A nanobody against a Streptomyces TfoX/Sxy family protein

The surface covered by the nanobody comprised helical residues and nearby loops of a Streptomyces TfoX/Sxy family protein, with small side chains lying among lysines. All structures and binding effects described here were computed and would need to be confirmed by experiment.

Target sequence: MTPDELFDRVADKLTPLEVSTGKLFGKRALKVHGKAFACLKGDYLAFKLGEGTPAHTKALALPGSELFDASGKNQPFKDWVAVPQTHADQWLRLSKTALKTLTP

Starting nanobody: QVQLQESGGGLVQAGGSLRLSCAASGRTFELDVMAWFRQTPGKEREFVAAINWDEDFTLYADSVKGRLTISRGNAKNTVSLQMNVLKPDDTAVYYCAAASWPDEDKYSYWGQGTQVTVSS

The two are predicted to dock like this:
Amino acid sequence: MTPDELFDRVADKLTPLEVSTGKLFGKRALKVHGKAFACLKGDYLAFKLGEGTPAHTKALALPGSELFDASGKNQPFKDWVAVPQTHADQWLRLSKTALKTLTP
Amino acid sequence: QVQLQESGGGLVQAGGSLRLSCAASGRTFELDVMAWFRQTPGKEREFVAAINWDEDFTLYADSVKGRLTISRGNAKNTVSLQMNVLKPDDTAVYYCAAASWPDEDKYSYWGQGTQVTVSS
Repeated sequence: MTPDELFDRVADKLTPLEVSTGKLFGKRALKVHGKAFACLKGDYLAFKLGEGTPAHTKALALPGSELFDASGKNQPFKDWVAVPQTHADQWLRLSKTALKTLTP
Repeated sequence: QVQLQESGGGLVQAGGSLRLSCAASGRTFELDVMAWFRQTPGKEREFVAAINWDEDFTLYADSVKGRLTISRGNAKNTVSLQMNVLKPDDTAVYYCAAASWPDEDKYSYWGQGTQVTVSS
């Protein structure tokens, strides 16, 4: 499946939670109440997990994952983790976890 | 139910070293991430380091990279924080924290903290 198709599947499953799709820096994003918590860049889905949370640590431990460098200028956001499509089976769970950080 | 107990805090001169330990007891079979935080009076708690058992993966805050090392302790369900080249700015209460599956958005278990004081 393509990254866009995998993103669409995640977005569809999150509709009951009031999640919508939108744009963040020109890239497709998952949003709730206008706030982005996931962002598709190439074959990575990035999640706003928060530095210091268990999910942030666990996501970075997934092989190929890295801090989210939205601009490509090696200025990553410390609280976002980009997870490659090779771990797309984790994308729905990580999306739900990122959503919880916005709605505690 | 999990209880965390820190040890190893104390007074040390600048440039010195300390080793903190944290032991987890109780229903520990679902613990999967342990971490160290620190806090000074009047400031928000600061992330220091974390370890994920499954991947043997460690993560550090930028402020402590190269000076502090988190590792598994010798005893089961323990972690250590080796603290080298200590600075007065490292003075804080250090807290051990643990997360168990499936709660990943926050740490569910916290120790009472151990004081580290670095004199100039």

Numbering is sequential along each chain and follows no antibody scheme. Residues belong to the binder unless marked as the target's. Each trial was compared with the parent sequence, the best design up to that point.

Initially, the first complementarity-determining region (CDR1) and CDR2 lay along target Pro54 to Ala61. CDR3 reached target Thr53, Pro54, Ala55, Lys58, Arg93 and Lys100, and the framework met target Glu51, Gly52 and Lys78.

Trial 1. After p.Phe57Val + p.Glu104Asp, the binder was predicted to hold the target far more loosely than the parent sequence did. In CDR2, Phe57 had rested on target Thr57, Leu60 and Ala61. In CDR3, Glu104 had formed salt bridges with target Lys58 and Arg93 and a backbone hydrogen bond with target Ala55. Both side chains became smaller, but no reliable complex emerged to show which mattered.

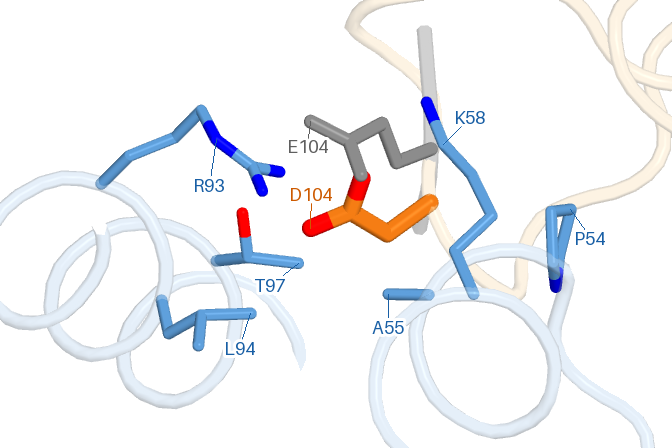
p.Glu104Asp overlaid on the earlier pose near target Ala55, Lys58 and Arg93, with the old side chain gray, the new one orange and target residues blue. Dashes in these pictures mark polar contacts in a single prediction; the text counts only contacts that most of the models share.

Trial 2. For p.Phe57Leu + p.Glu104Arg, predicted binding deteriorated sharply, and the variant could not be placed with confidence. Arg104 brought a positive charge to where glutamate had paired with target Lys58 and Arg93. Repulsion was plausible, although the lost Phe57 ring may also have contributed.

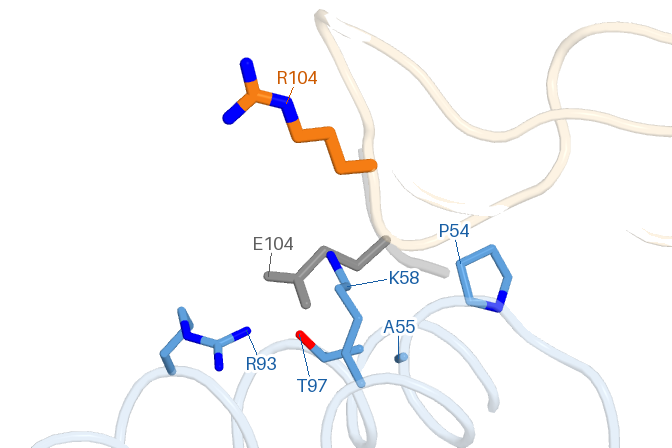
p.Glu104Arg near target Ala55, Lys58 and Arg93.

Trial 3. The p.Pro102Asp + p.Glu104Asp variant was modelled as a tighter binder and became the parent sequence. Asp104 kept the backbone bond to target Ala55, but now lay against target Thr97 and paired with target Lys100, replacing Asp105 in that salt bridge. Asp103 gained a backbone hydrogen bond to target Lys58, while Val33 and Phe37 lost some packing. Position 102 made no stable contact before or after, so any contribution was probably through loop shape or overall charge.

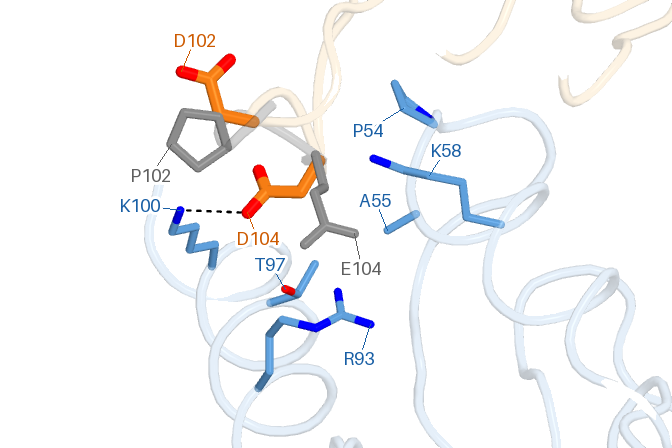
p.Glu104Asp and p.Pro102Asp with target Ala55, Lys58, Thr97 and Lys100.

Trial 4. Predicted affinity for p.Lys106Ile + p.Tyr107Ser fell steeply, with no dependable binding mode. Lys106 had only grazed target Pro54, whereas Tyr107, also in CDR3, had covered target Gly52, Thr53 and Pro54 and hydrogen-bonded to that glycine's backbone. Serine is too short to span this patch, making it the likelier cause.

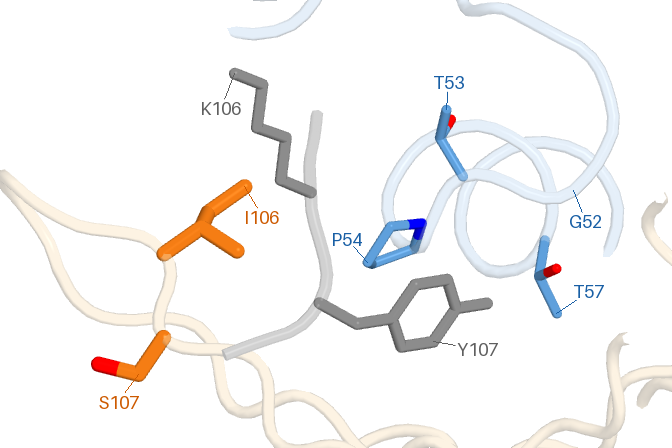
p.Tyr107Ser and p.Lys106Ile overlaid on the earlier pose beside target Gly52, Thr53 and Pro54.

Trial 5. With p.Glu55Ile + p.Asp104Asn + p.Asp105Phe + p.Tyr107His, engagement with the target was expected to fade greatly. Glu55 had skimmed target Ala61, and Asp105 had lain against target Lys100. Asn104 lacked the charge for a salt bridge with that lysine, and His107 offered a smaller ring, but without a credible complex the effects could not be separated.

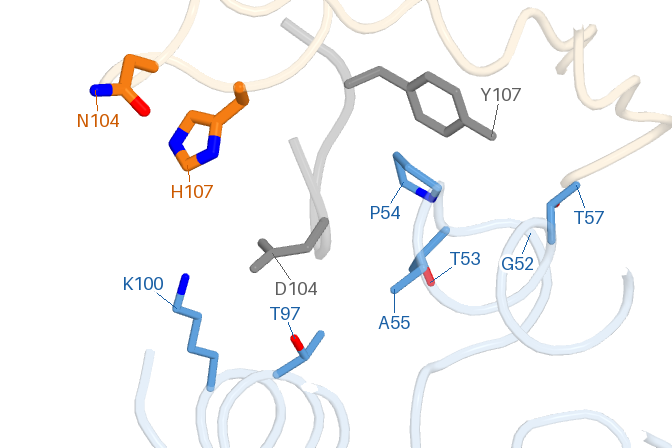
p.Asp104Asn and p.Tyr107His overlaid on the earlier pose near target Gly52, Pro54, Thr97 and Lys100.

Trial 6. Calculations for p.Phe57Val + p.Ser100Thr + p.Trp101Pro + p.Asp105Asn gave tighter binding, and all four edits were carried forward. Val57 still met target Leu60 and Ala61, although it and Ala50 lost their packing with target Thr57. In CDR3, Thr100 gained a backbone hydrogen bond to target Lys58, and Pro101 preserved the one tryptophan had made, perhaps while stiffening the loop. Asn105 made only light contacts. Both edits of trial 1 were now in the parent sequence, suggesting that their effects depended on the surrounding residues.

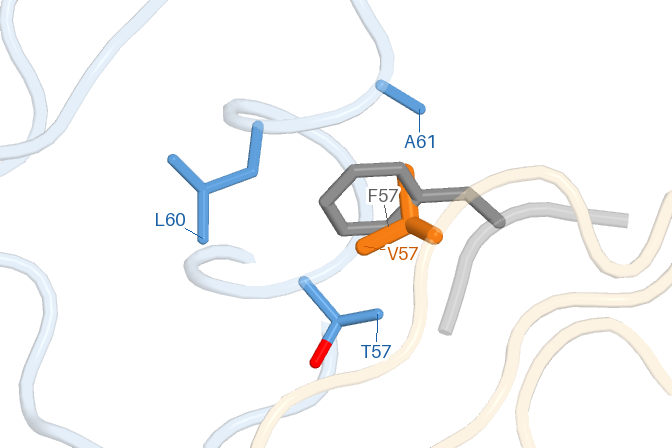
p.Phe57Val beside target Thr57, Leu60 and Ala61.

Trial 7. After p.Glu55Val + p.Asp56Arg, the binder was predicted to hold on about as tightly as the parent sequence, which was retained. Neither CDR2 position had been in stable contact. Val55 now brushed target Ala61 and Asn52 settled against it, while Arg56 found no partner, consistent with a peripheral change.

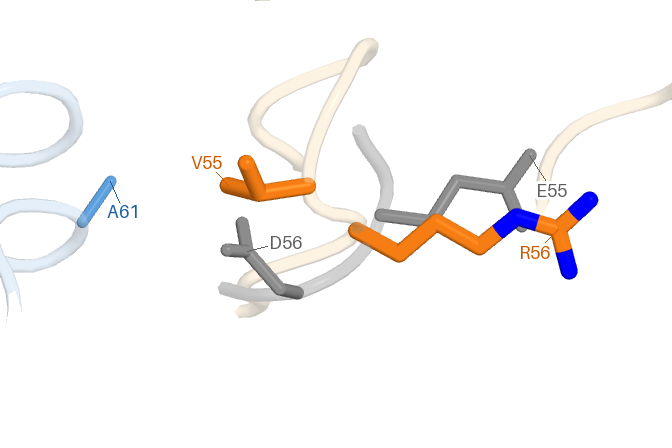
p.Glu55Val and p.Asp56Arg near target Ala61, with the old binder overlaid on the new pose.

Trial 8. For p.Asp32Arg + p.Thr100Asn + p.Asp104Gly + p.Tyr107Phe, computed binding worsened greatly, and no trustworthy pose was found. The edits removed the acids that had paired with target Lys58 (Asp32, in CDR1) and Lys100 (Asp104), along with the Tyr107 hydroxyl. Thr100, whose backbone had bound target Lys58, also changed. Lost charge pairing was one possible explanation.

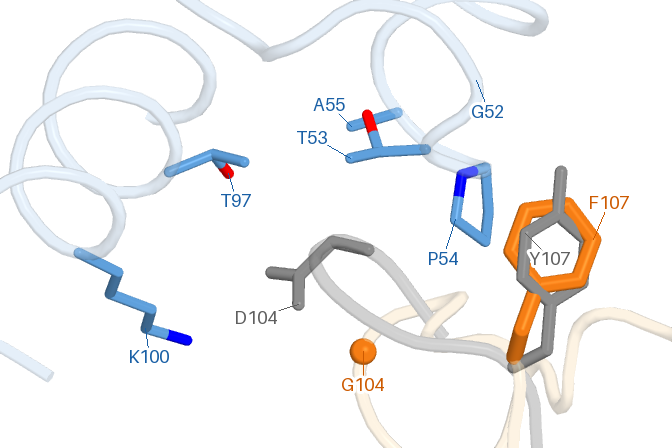
p.Asp104Gly and p.Tyr107Phe overlaid on the earlier pose near target Gly52, Pro54, Thr97 and Lys100.

Trial 9. The p.Asp32Glu + p.Thr100Val + p.Asp103Ile + p.Asp104Phe variant was modelled as a much looser binder. Glu32 kept the salt bridge to target Lys58, but positions 100, 101 and 103 lost their backbone bonds to it, and Phe104 made no lasting contact. New hydrogen bonds from Asn105 to target Leu49 and Thr53 did not compensate. The hydrophobic replacements appeared to dislodge CDR3 from its polar partners.

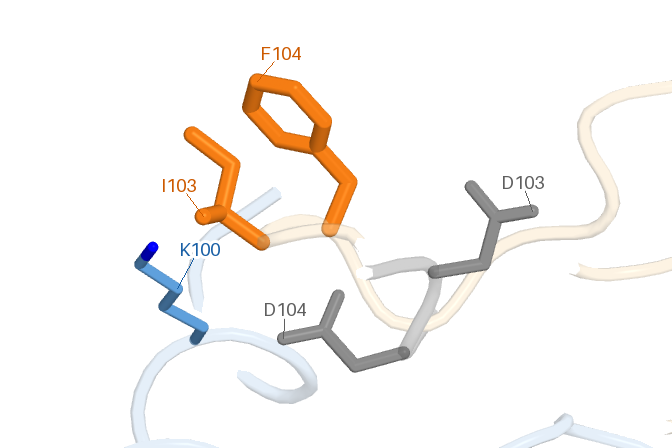
p.Asp104Phe and p.Asp103Ile near target Lys100, with the old binder overlaid on the new pose.

Trial 10. Predicted affinity for p.Asp32Ala + p.Asn52Gln + p.Asp56Arg + p.Asn105Leu rose, and this variant became the parent sequence. Leu105 nestled against target Thr53, Thr97, Lys100 and Thr101, which asparagine had only brushed. Threonine methyl groups and the lysine's carbon chain offer a suitable surface for leucine. The longer Gln52 pressed on target Ala61, and Arg56 now hydrogen-bonded to that residue's backbone. Ala32 gave up the salt bridge to target Lys58, and Thr100 lost its backbone bond, but Asp104 gained a salt bridge to that lysine and a hydrogen bond to target Thr97. No single edit could be credited.

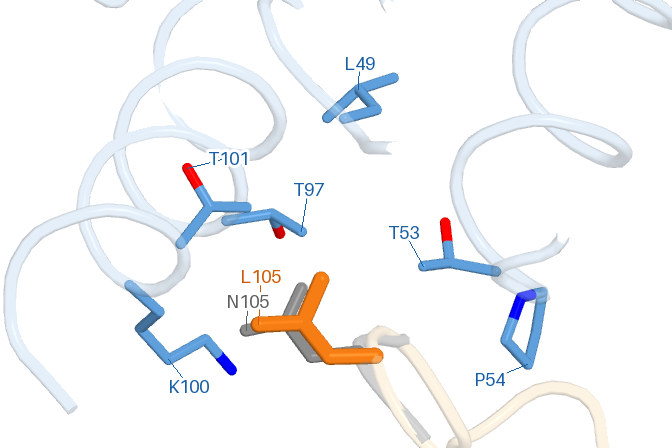
p.Asn105Leu among target Thr53, Thr97, Lys100 and Thr101.

Trial 11. With p.Ala99Met + p.Asp103Ile + p.Asp104Gln + p.Lys106Ile, engagement was expected to weaken drastically, and the binding mode was unresolved. Ala99, Asp103 and, more lightly, Lys106 had all touched target Pro54, where a bulky Met99 may not have fitted. Neutral Gln104 could not reproduce the salt bridges to target Lys58 and Lys100.

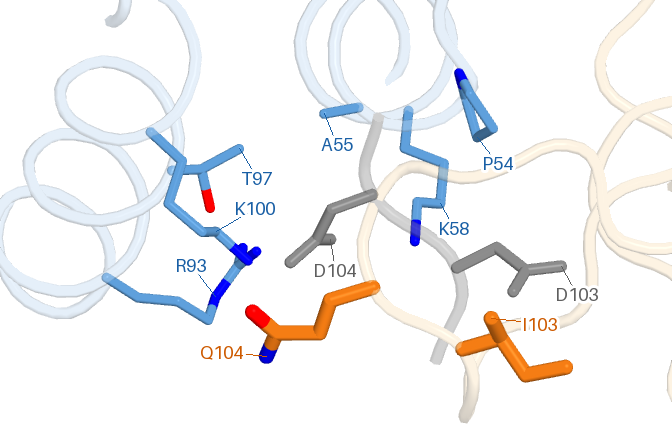
p.Asp104Gln and p.Asp103Ile overlaid on the earlier pose near target Pro54, Lys58 and Lys100.

Trial 12. Calculations for p.Asp103Glu + p.Asp104Glu + p.Leu105Phe + p.Tyr107Phe gave much weaker binding. Phe105 kept leucine's partners, but Glu103 lost packing with target Pro54, Glu104 lost the salt bridge to target Lys58, and Phe107 no longer bonded to or covered target Gly52. Although each edit was conservative, acid length and the tyrosine hydroxyl may both have mattered.

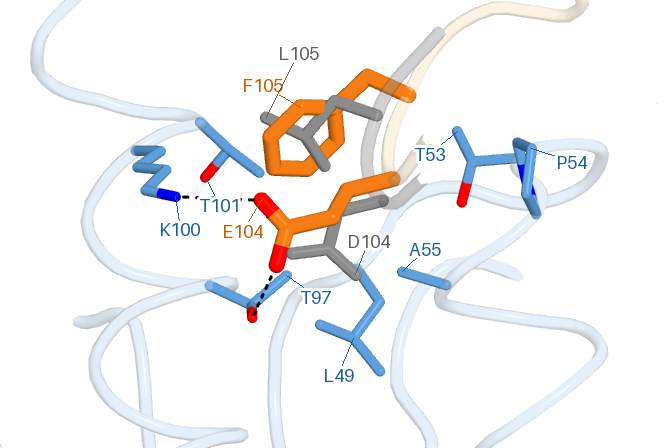
p.Asp104Glu and p.Leu105Phe with target Thr53, Ala55, Thr97, Lys100 and Thr101.

Trial 13. After p.Val33Asn + p.Ala50Leu + p.Ala99Leu + p.Tyr107Ser, the predicted hold on the target was far looser, with no convincing complex. In CDR1, Val33 had offered a nonpolar contact to target Thr57 and Lys58. The leucines may have crowded target Thr57 and Pro54 where alanines had sat, while Ser107 again removed the aromatic ring.

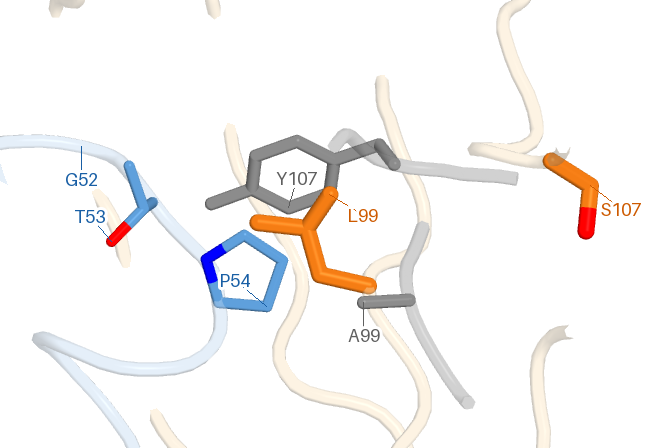
p.Tyr107Ser and p.Ala99Leu overlaid on the earlier pose beside target Gly52, Thr53 and Pro54.

Trial 14. For p.Arg56Lys + p.Ala99Lys + p.Asp104Glu + p.Tyr107His, modelled binding deteriorated severely, and placement was uncertain. Lys99 put a long, charged side chain at a position that had faced nonpolar target Pro54. The other edits altered residues that had hydrogen-bonded to target Ala61, Thr97 and Gly52, so the cause remained open.

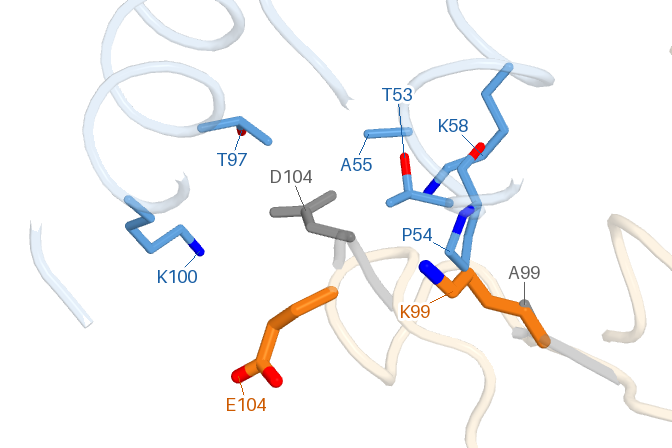
p.Asp104Glu and p.Ala99Lys overlaid on the earlier pose near target Pro54, Lys58 and Lys100.

Trial 15. The p.Ala50Ser + p.Leu105Gly variant was predicted to be a looser binder. In CDR2, Ser50 gained a hydrogen bond and closer contact with target Thr57. Gly105, however, lost leucine's packing, and neighboring Asp104 lost its bonds to target Thr97 and Lys100. Leucine may therefore have also held the adjacent acid in place.

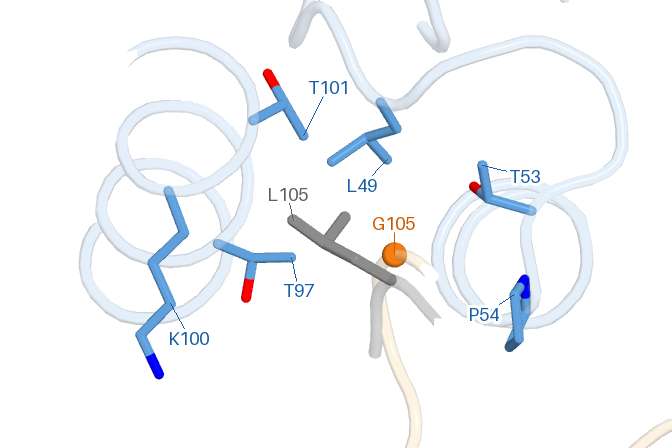
p.Leu105Gly among target Thr53, Pro54, Thr97, Lys100 and Thr101.

Trial 16. Predicted affinity for p.Gln52Asn + p.Leu105Gly dropped substantially. Gly105 again left the threonine-rich patch largely uncovered, and Asp104 again lost its salt bridge to target Lys100. The shorter Asn52 only skimmed target Ala61. The larger decline than in trial 15 could have reflected this shortening, the absence of Ser50, or both.

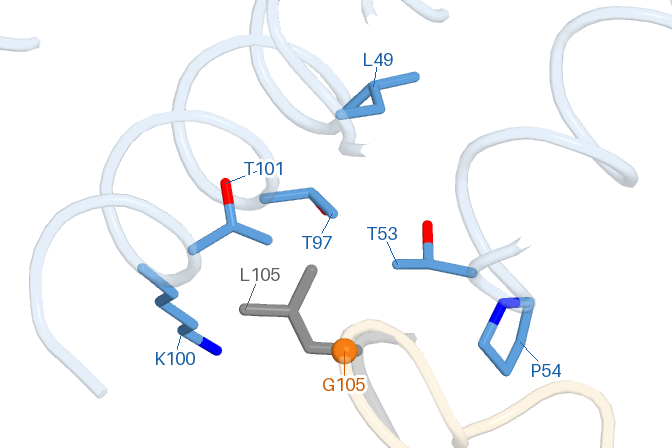
p.Leu105Gly near target Thr53, Pro54, Thr97 and Lys100.

Trial 17. With p.Pro101His + p.Asp102Ala, engagement was expected to diminish greatly, and no reliable pose remained. Pro101 had bound target Lys58 through its backbone, and Asp102 had scarcely reached it. These contacts did not explain so large an effect, which may have arisen from altered loop shape or charge.

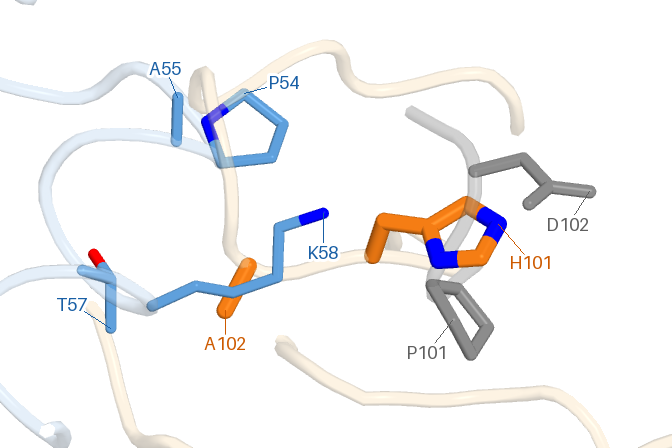
p.Asp102Ala and p.Pro101His overlaid on the earlier pose near target Pro54 and Lys58.

Trial 18. Calculations for p.Gln52Glu + p.Asp103Glu + p.Asp104Leu + p.Lys106Phe gave weaker binding. Glu52 and Phe106 kept their predecessors' contacts. Leu104 preserved the backbone bond to target Ala55 and lay against target Thr97, but lost the salt bridges and the hydrogen bond to that threonine, a likely cost. Glu103 and Leu59 also lost packing with target Pro54 and Leu60, respectively.

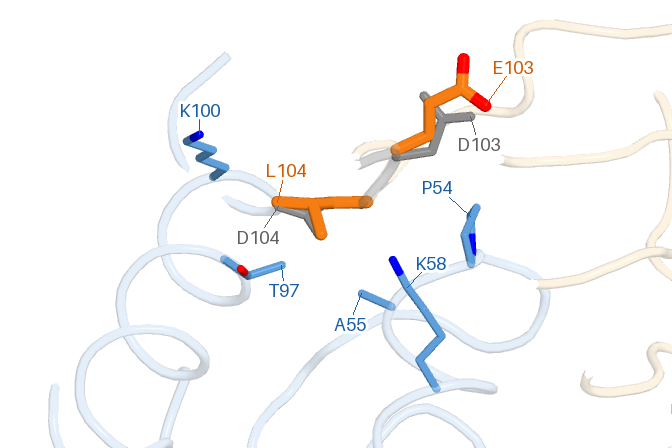
p.Asp104Leu and p.Asp103Glu with target Pro54, Ala55, Lys58, Thr97 and Lys100.

The best design was that of trial 10, which included the edits from trials 3 and 6. It had a confidently modelled interface and was predicted to bind far better than the starting nanobody.

Final sequence: QVQLQESGGGLVQAGGSLRLSCAASGRTFELAVMAWFRQTPGKEREFVAAIQWDERVTLYADSVKGRLTISRGNAKNTVSLQMNVLKPDDTAVYYCAAATPDDDLKYSYWGQGTQVTVSS

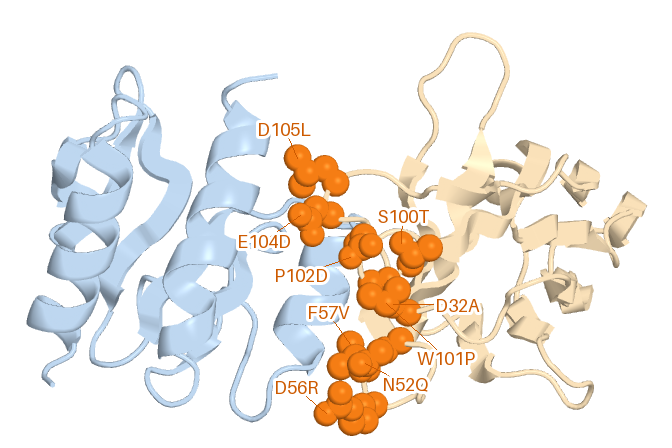
The final complex, with the target pale blue, the binder pale orange and side chains that differ from the start shown as orange spheres.

For this target, the predictions favored an interface centered on CDR3, although every edit was tested in combination. They favored a short acid at 104 between target Lys58 and Lys100, leucine at 105 against the threonine-rich patch, and tyrosine at 107 over target Gly52 to Pro54. Small Ala99 suited target Pro54, and the Pro101-Asp102-Asp103 segment presented its backbone to target Lys58.

In CDR2, Gln52, Arg56, Val57 and Leu59 supplied packing and a hydrogen bond around target Leu60 and Ala61. Val33 covered target Thr57 and Lys58, while framework Phe47 and Asp62, never edited, met target Glu51, Gly52 and Lys78. The predictions disfavored variants that enlarged Ala99, replaced Asp103 or Tyr107, removed the side chain at 105, or made Asp104 longer, neutral or positive.